Design review of a nanobody against a bacterial BIG2 domain-containing protein

The surface that the nanobody covers on this bacterial BIG2 domain-containing protein is made of β-strands and their adjoining loops. Methionine, leucine and tryptophan side chains give it a hydrophobic component, alongside serines, a histidine and charged residues of both signs.

Target sequence: MNNLEQPQEPHYWDVFPKLIRVSRSPFVQRIPLSIRGLPEAPVFESSNPDVASVDQDGNVECGFVPGAAMILVWDSPERLSLRHVQVEVYGGGVSAPVEVPS

Starting nanobody sequence: QWQLVESGGGLVQAGGSLRLSCTASGFTFSNFLMGWYRQTAGNEREWVALIDSGGSPFYADSVKGRFTISRDNAKNTVYLQMNSLKPEDTAVYYCTANDENPGSPNRKQYWGQGTPVTVSS

Structure prediction before any mutation:
Amino acid sequence: MNNLEQPQEPHYWDVFPKLIRVSRSPFVQRIPLSIRGLPEAPVFESSNPDVASVDQDGNVECGFVPGAAMILVWDSPERLSLRHVQVEVYGGGVSAPVEVPS
Amino acid sequence: QWQLVESGGGLVQAGGSLRLSCTASGFTFSNFLMGWYRQTAGNEREWVALIDSGGSPFYADSVKGRFTISRDNAKNTVYLQMNSLKPEDTAVYYCTANDENPGSPNRKQYWGQGTPVTVSS
Repeated sequence: MNNLEQPQEPHYWDVFPKLIRVSRSPFVQRIPLSIRGLPEAPVFESSNPDVASVDQDGNVECGFVPGAAMILVWDSPERLSLRHVQVEVYGGGVSAPVEVPS
Repeated sequence: QWQLVESGGGLVQAGGSLRLSCTASGFTFSNFLMGWYRQTAGNEREWVALIDSGGSPFYADSVKGRFTISRDNAKNTVYLQMNSLKPEDTAVYYCTANDENPGSPNRKQYWGQGTPVTVSS
């Protein structure tokens, strides 16, 4: 079998970074997502807002609650083209870099 | 060669239940974000549910509390248990997969052929 039946995406777009990894801290950290390709009305949602929330401008807040979350980003309200960002907040241990990996 | 094959669709009375299955082949299933979308006649496709590689589920508001997504990595299968079905759930349901591998761009979303579900009033 092959993937010839896959829908083609009409225009390039993407979201960065693909991974946010931070140590748990008493303060939330704010990481703006970078959208490439200029989708007109991107839609953002978090799989676990207690660990990592996202606003409609693409700003991720995390770091207070340890755990994992996935930030879902669609190119429009029809939600047909999806990108995602993994968020990992480590609890209590050896600190990971607070900077966003590239 | 990879493939996504949906099954379990059919005709059901309002208030009834169906379970959809989607079996994947040709790739490492455990690294993929799996999901379900649906399309009603004359409308755009809409997402229904997603489940990440670690098993965390994610639902559209219209199905929360009624639908349950799950996965069995040993069988390369994702499921959608649909309870308390309503006529507005009538649609073709599509299985989807996105590669979560950090070394892979996640720009491509794979789709199955779809399985029709009809909920009669």

All structures and binding effects here are computed estimates that have not been checked by experiment. Residues are numbered sequentially along each chain, not by an antibody scheme, and mutations are always in the nanobody. Each variant is built on and compared with the reference, the best design so far. The first reference is the starting nanobody, which the modeling cannot place reliably on the target.

Variant 1. Glu100→Asp and Arg107→Lys exchange two CDR3 side chains while keeping their charges. Neither original residue has dependable contacts. Predicted binding is essentially unchanged, and the placement remains uncertain.

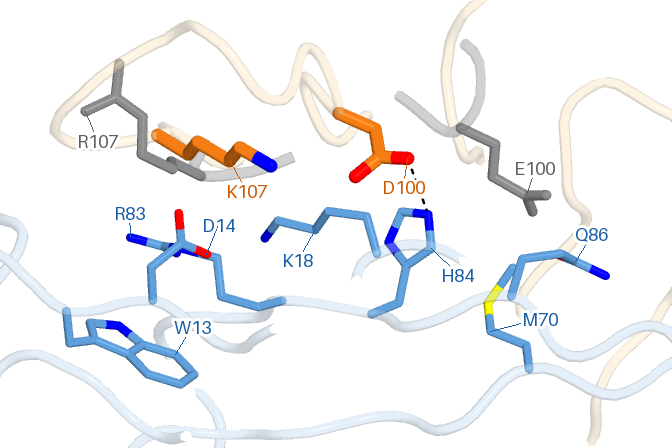
Arg107→Lys and Glu100→Asp near target Asp14, Lys18, Arg83 and His84, with old side chains in gray, new ones in orange and target residues in blue. Each close-up shows one of several predicted models, with close polar atoms joined by dashes; the discussion ignores those that don't recur across predictions.

Variant 2. Leu33→Tyr adds an aromatic ring to CDR1, and Tyr110→Asn removes one from CDR3, at positions with no established partners. The pair comes out behind in the prediction. With no trustworthy pose, contacts cannot explain the loss, and either mutation could be responsible.

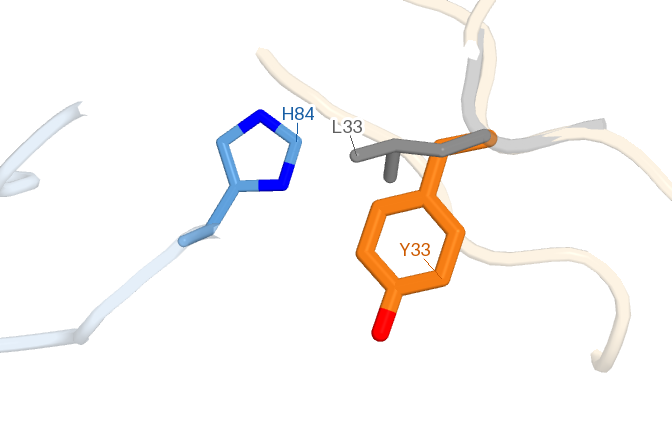
Leu33→Tyr near target His84, with the old binder overlaid on the new pose.

Variant 3. Leu33→Gly in CDR1 and Lys108→Ala in CDR3 cut back two side chains whose contacts are unknown. Together they are predicted to weaken binding, and the pose is still unresolved. Both replacements of Leu33 accompany a loss, which hints that leucine is useful, although neither is tested alone.

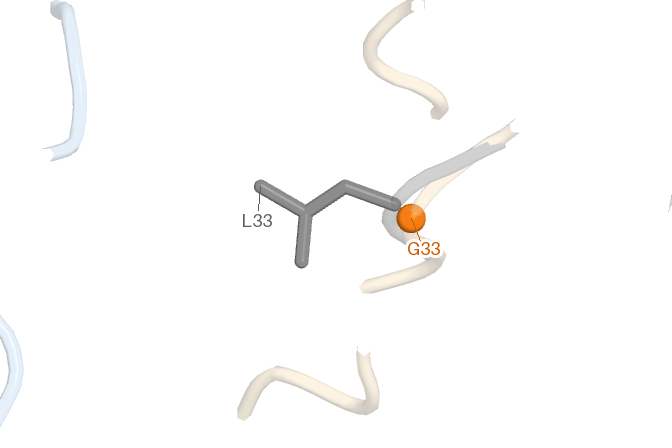
Leu33→Gly, with the old binder overlaid on the new pose and no target residue near enough to draw.

Variant 4. Asp99→Leu replaces a CDR3 carboxylate, which has no assignable partner, with a hydrophobic group. The prediction puts this variant behind the reference. The loss belongs to this one mutation, but the modeled complex is too uncertain to show why.

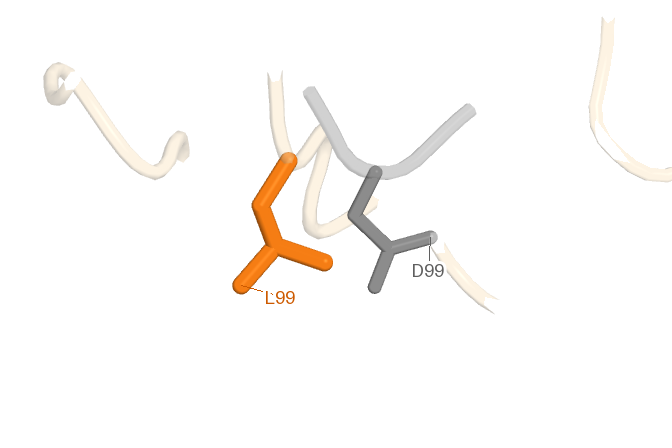
Asp99→Leu, with no target residue close enough to appear.

Variant 5. Phe58→Leu trades a CDR2 ring with undetermined contacts for a smaller aliphatic side chain. The variant draws level with the reference in the prediction and is not kept. Leu58 rests against target Ser47 and Leu72, so it can reach the target, though without an evident advantage.

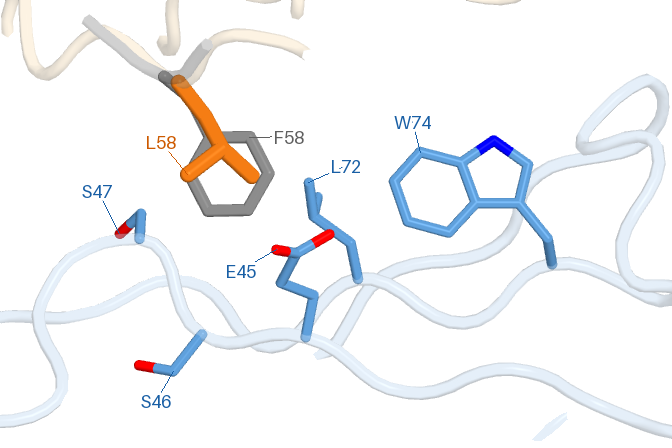
Phe58→Leu beside target Glu45, Ser47, Leu72 and Trp74.

Variant 6. Arg107→Asn and Gln109→Asp remove a positive charge from CDR3 and add a negative one. The partners of both old residues are undefined. Predicted binding stays about the same, with no reliable placement, and the starting nanobody remains the reference.

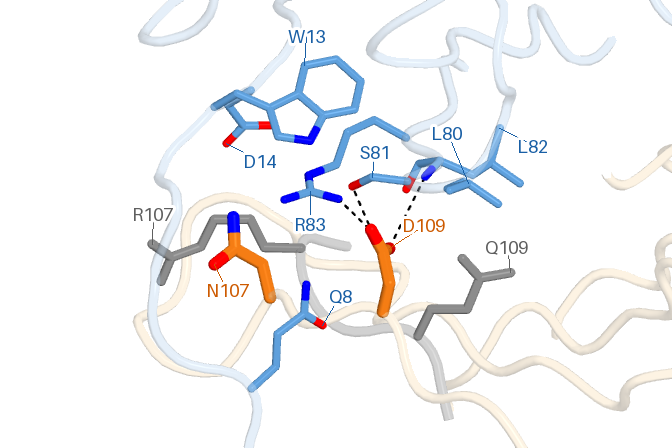
Gln109→Asp and Arg107→Asn with target Asp14, Ser81, Leu82 and Arg83.

Variant 7. Gln109→Asp is now made alone, replacing the same unplaced CDR3 amide. It is predicted to strengthen binding greatly and becomes the reference. Asp109 forms a salt bridge with target Arg83, lies against and hydrogen-bonds to target Ser81, and makes another hydrogen bond to the backbone of target Leu82. A short carboxylate that satisfies all these partners probably anchors the loop. Variant 6 differs only in having Asn107, so the gain also depends on what occupies position 107.

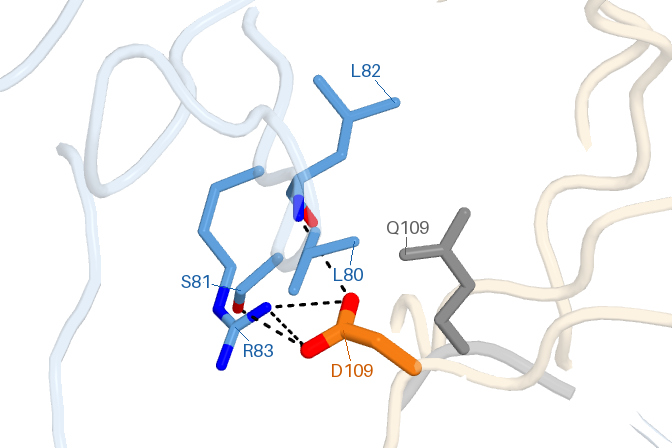
Gln109→Asp alongside target Leu80, Ser81, Leu82 and Arg83.

Variant 8. Asn98→Arg alters a CDR3 residue that sits against target Leu82 in the new reference. The variant falls far behind in the prediction. It no longer has a dependable pose, plausibly because a long, charged side chain is hard to accommodate beside that leucine.

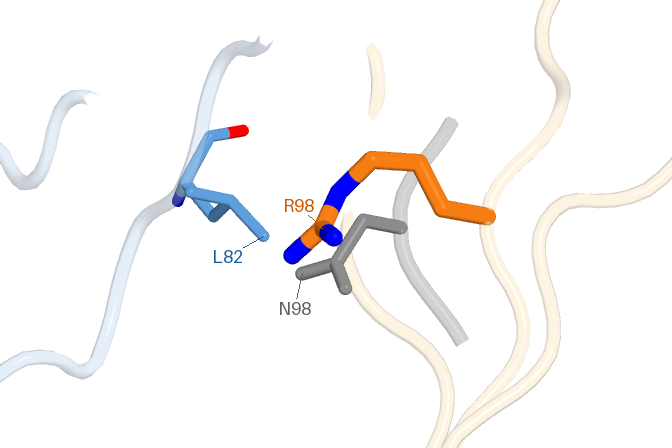
Asn98→Arg next to target Leu82.

Variant 9. Phe58→Trp enlarges the CDR2 ring that contacts target Ser47, Ala69 and Met70. Predicted binding weakens sharply. Trp58 keeps target Ala69 and Met70 and adds Ala68 and Gln86, but leaves Ser47. In the nanobody framework, Tyr37 and Trp47 lose their hydrogen bonds to target Trp74 and Glu45, Trp111 moves from target Leu80 to Trp74, and Glu44 gains a salt bridge with target Arg79. The larger ring seems to find room at the expense of the wider interface.

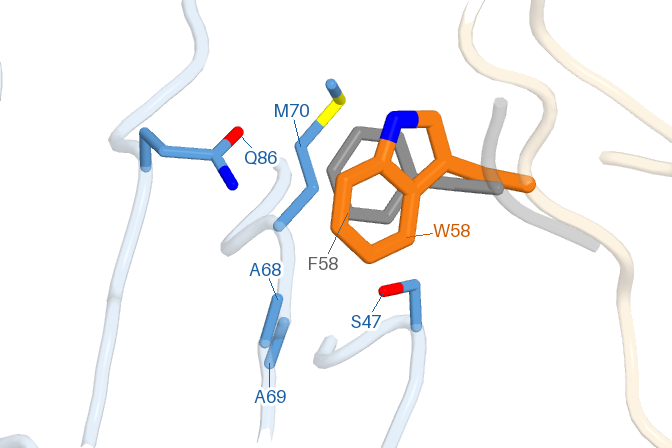
Phe58→Trp among target Ser47, Ala68, Ala69, Met70 and Gln86.

Variant 10. Arg107→Asn is paired with the reversion Asp109→Gln. Arg107 forms a salt bridge with target Asp14 and leans on target Arg83, despite the positive charges of that residue and nearby Lys18; Asp109 holds target Ser81, Leu82 and Arg83. The combination comes out far behind in the prediction and cannot be placed reliably. Removing two salt-bridging groups is a likely cause, consistent with variants 6 and 7.

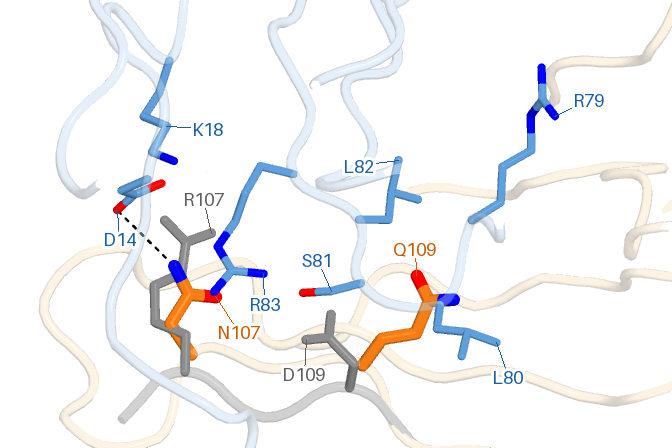
Arg107→Asn and Asp109→Gln with target Asp14, Lys18, Ser81 and Arg83.

Variant 11. Phe58→Leu returns, this time with the ring seated on target Ser47, Ala69 and Met70. A large loss of binding is predicted, and the pose becomes uncertain. Leucine probably covers too little of this patch. The same mutation is neutral in variant 5, perhaps because the starting design has no settled interface to lose.

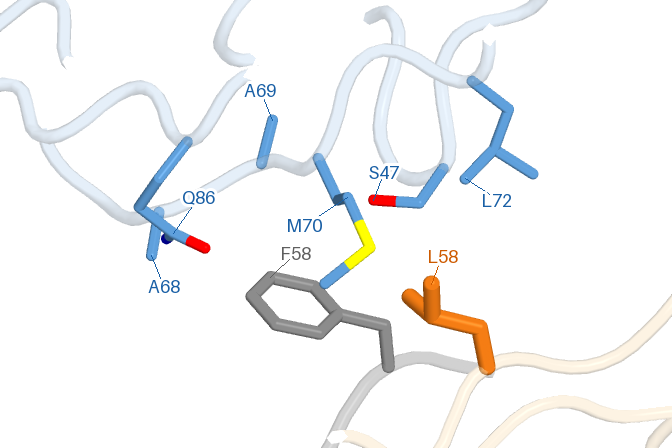
Phe58→Leu near target Ser47, Ala69, Met70 and Leu72.

Variant 12. Pro102→Tyr changes a CDR3 residue that only grazes target Asp14 and Lys18. It is predicted to weaken binding considerably. Tyr102 settles against target Lys18 and nanobody Glu44 picks up target Pro77 and Arg79, but nanobody Glu100 loses its hydrogen bond to target His84. Proline restricts the backbone, so its value may lie in shaping the loop for its neighbors.

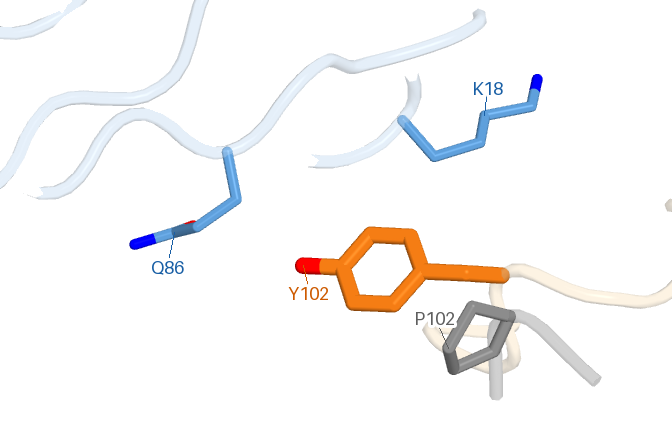
Pro102→Tyr near target Lys18 and Gln86, with the old binder overlaid on the new pose.

Variant 13. Asp52→Asn neutralizes a CDR2 residue at the edge of target Met70 and Gln86, while Arg107→Lys changes the CDR3 partner of target Asp14 and Arg83. The pair comes out far ahead in the prediction, and both mutations join Asp109 in the reference. Local contacts change little: Asn52 remains marginal, and Lys107 keeps arginine's interactions while adding packing against target Asp14. Nanobody Glu44 gains the salt bridge with target Arg79, but that also appears in variants 9 and 12, which fall behind. Lysine may fit better, or a neutral residue 52 may be easier to shield from water; the two contributions cannot be separated.

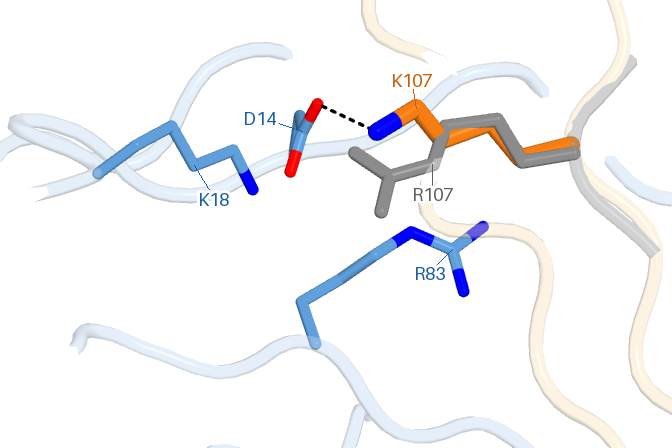
Arg107→Lys amid target Asp14, Lys18 and Arg83.

Variant 14. Phe58→Ile and Asp109→Pro replace the ring on target Ser47, Ala69 and Met70 and the carboxylate on target Ser81, Leu82 and Arg83. Predicted binding drops steeply, and no convincing pose remains. Either mutation could account for this, since isoleucine lacks a flat aromatic face and proline cannot reproduce aspartate's polar bonds.

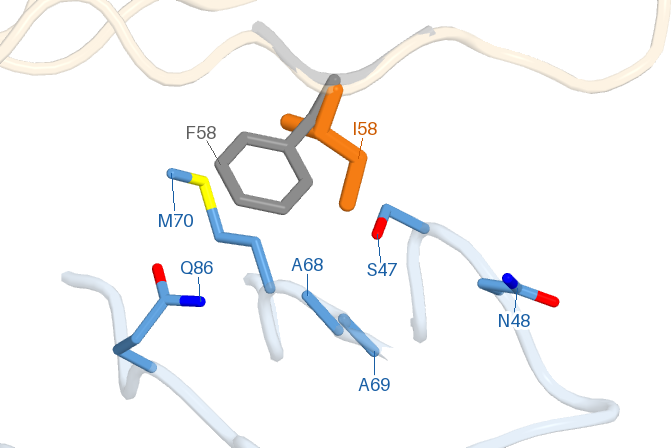
Phe58→Ile near target Ser47, Ala69 and Met70, with the variant overlaid on the earlier design's pose.

Variant 15. Lys107→Trp puts a large neutral ring where lysine pairs with target Asp14 and touches Arg83. The prediction places it far behind the reference. Trp107 lies against target His11 and Tyr12 and makes a backbone hydrogen bond with Arg83, but the salt bridge is gone. The nanobody shifts, with its Tyr37 moving to target Leu82 and His84, and its polar bonds to target Glu45, Trp74 and Arg79 breaking. Aromatic packing appears to be a poor substitute for a charge pair that helps set the pose.

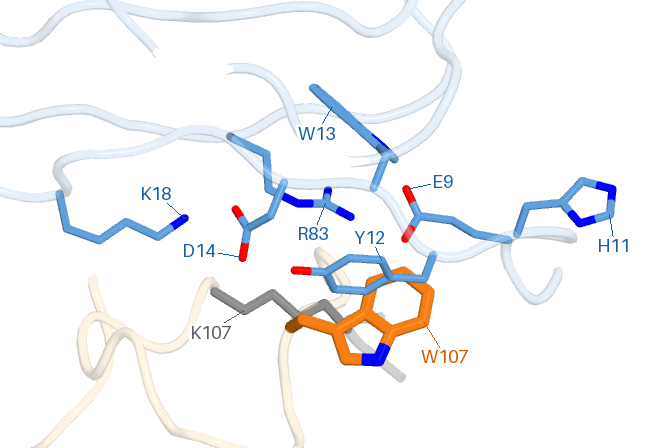
Lys107→Trp with target His11, Tyr12, Asp14 and Arg83.

Variant 16. Glu100→Ala and Lys107→Ser shorten the CDR3 side chains that bond to target His84 and Asp14, respectively. Binding is predicted to be much weaker. Ala100 hardly reaches target His84, and Ser107 still meets target Arg83 but offers Asp14 only a hydrogen bond. The pose shifts, separating nanobody Trp47 from target Glu45 and breaking the bond from nanobody Lys64 to the backbone of target Ser47. Losing either charged group could loosen the loop's hold.

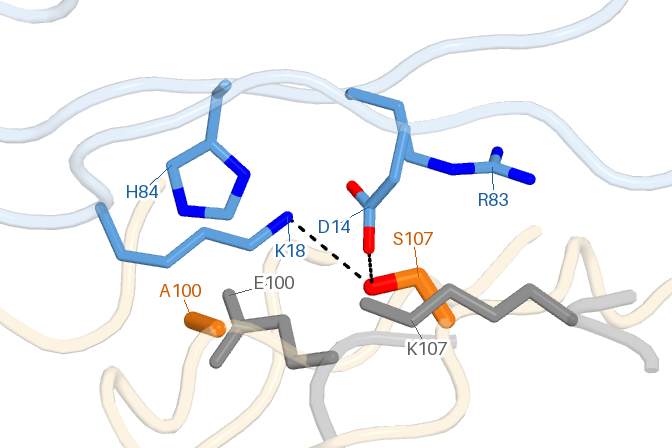
Lys107→Ser and Glu100→Ala near target Asp14, Lys18, Arg83 and His84.

Variant 17. Tyr59→Leu changes a CDR2 residue that brushes target Ser47, and Asp109→Trp replaces the partner of target Ser81, Leu82 and Arg83. This variant trails by a wide margin in the prediction. Leu59 has no consistent contact, and Trp109 merely rests on target Leu82. In the shifted pose, nanobody Asn98 gains a hydrogen bond to target His84, while nanobody Trp47 and Leu50 lose target Glu45 and Met70. The missing aspartate network is the likelier cause, though it is not isolated.

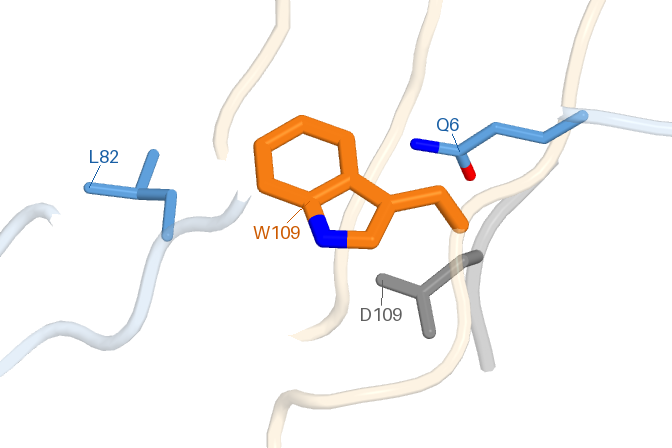
Asp109→Trp near target Gln6 and Leu82, with the old binder overlaid on the new pose.

Variant 18. Glu100→Asp shortens the CDR3 acid that touches and hydrogen-bonds to target His84, and Ser104→Arg lengthens a residue in the same loop with no regular partner. Predicted binding holds about even, so the reference stays. Asp100 keeps the hydrogen bond without the packing, and Arg104 just reaches target Tyr12. This suggests that the bond to the histidine matters more than the length of the acid.

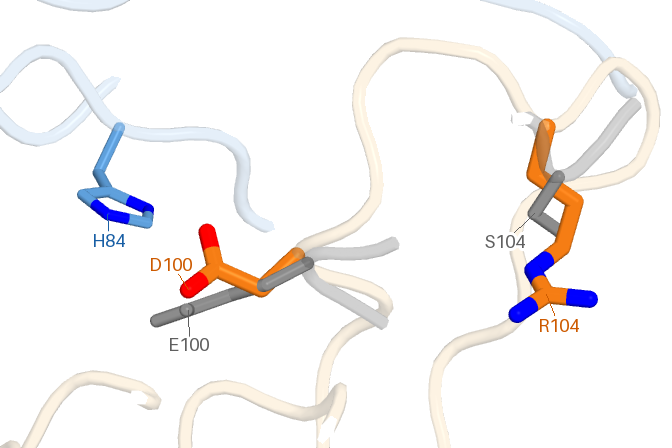
Glu100→Asp and Ser104→Arg, shown with target His84.

Variant 19. Glu100→Asp, again at the contact with target His84, is combined with Asp109→Leu, opposite target Ser81, Leu82 and Arg83. The pair is predicted to weaken binding greatly, and the placement becomes unreliable. Because Asp100 is tolerated in variant 18, suspicion falls on Leu109, which resembles aspartate in shape but has no charge or polar side-chain atoms.

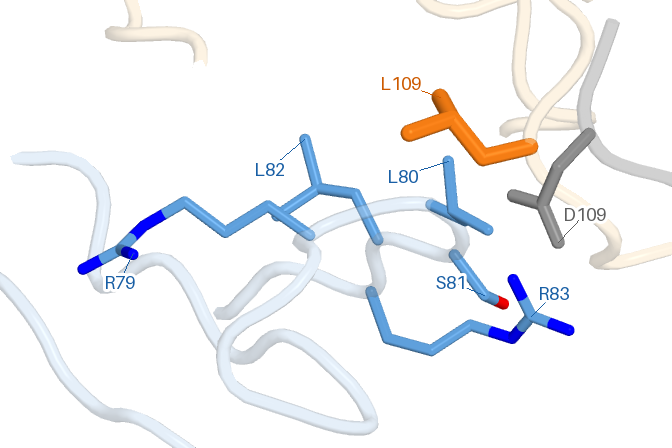
Asp109→Leu near target Ser81, Leu82 and Arg83, with the variant overlaid on the earlier design's pose.

The best design overall is variant 13, carrying Asp52→Asn, Arg107→Lys and Gln109→Asp. It comes out far ahead of the starting nanobody in the prediction, and its interface is modeled with confidence.

Final nanobody sequence: QWQLVESGGGLVQAGGSLRLSCTASGFTFSNFLMGWYRQTAGNEREWVALINSGGSPFYADSVKGRFTISRDNAKNTVYLQMNSLKPEDTAVYYCTANDENPGSPNKKDYWGQGTPVTVSS

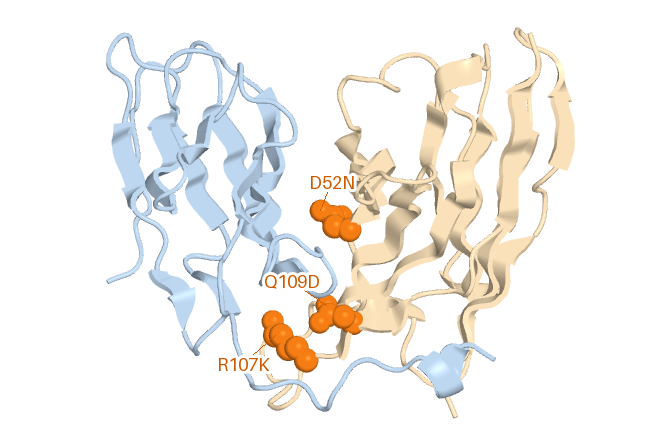
The whole final complex, with the target in pale blue, the nanobody in pale orange and side chains that differ from the start as orange spheres.

Against this target, the predictions favor well-placed charges in CDR3. The clearest is aspartate at position 109, engaging target Ser81, Arg83 and the Leu82 backbone. Position 107 does best with a positive side chain facing target Asp14, and lysine there together with Asn52 is the leading combination. Position 100 appears to accept either acid as a partner for target His84.

The favored interface also covers the target's hydrophobic strand residues. Nanobody Phe58 fits target Ser47, Ala69 and Met70, while nanobody Leu33 and Leu50 share target Met70 and Leu82. The framework contributes through Tyr37 on target Trp74, Trp47 on target Glu45, Leu72 and Trp74, Glu44 on target Arg79, Lys64 on target Ser47, and Trp111 on target Leu80, although no variant tests these framework positions or Leu50.

Once this pose is established, the predictions disfavor tryptophan or leucine at 58, arginine at 98 and tyrosine in place of Pro102, as well as every tested variant that removes the charge at 107 or 109. They favor side chains that preserve the existing polar bonds over bulkier ones that add a local contact and disturb the rest.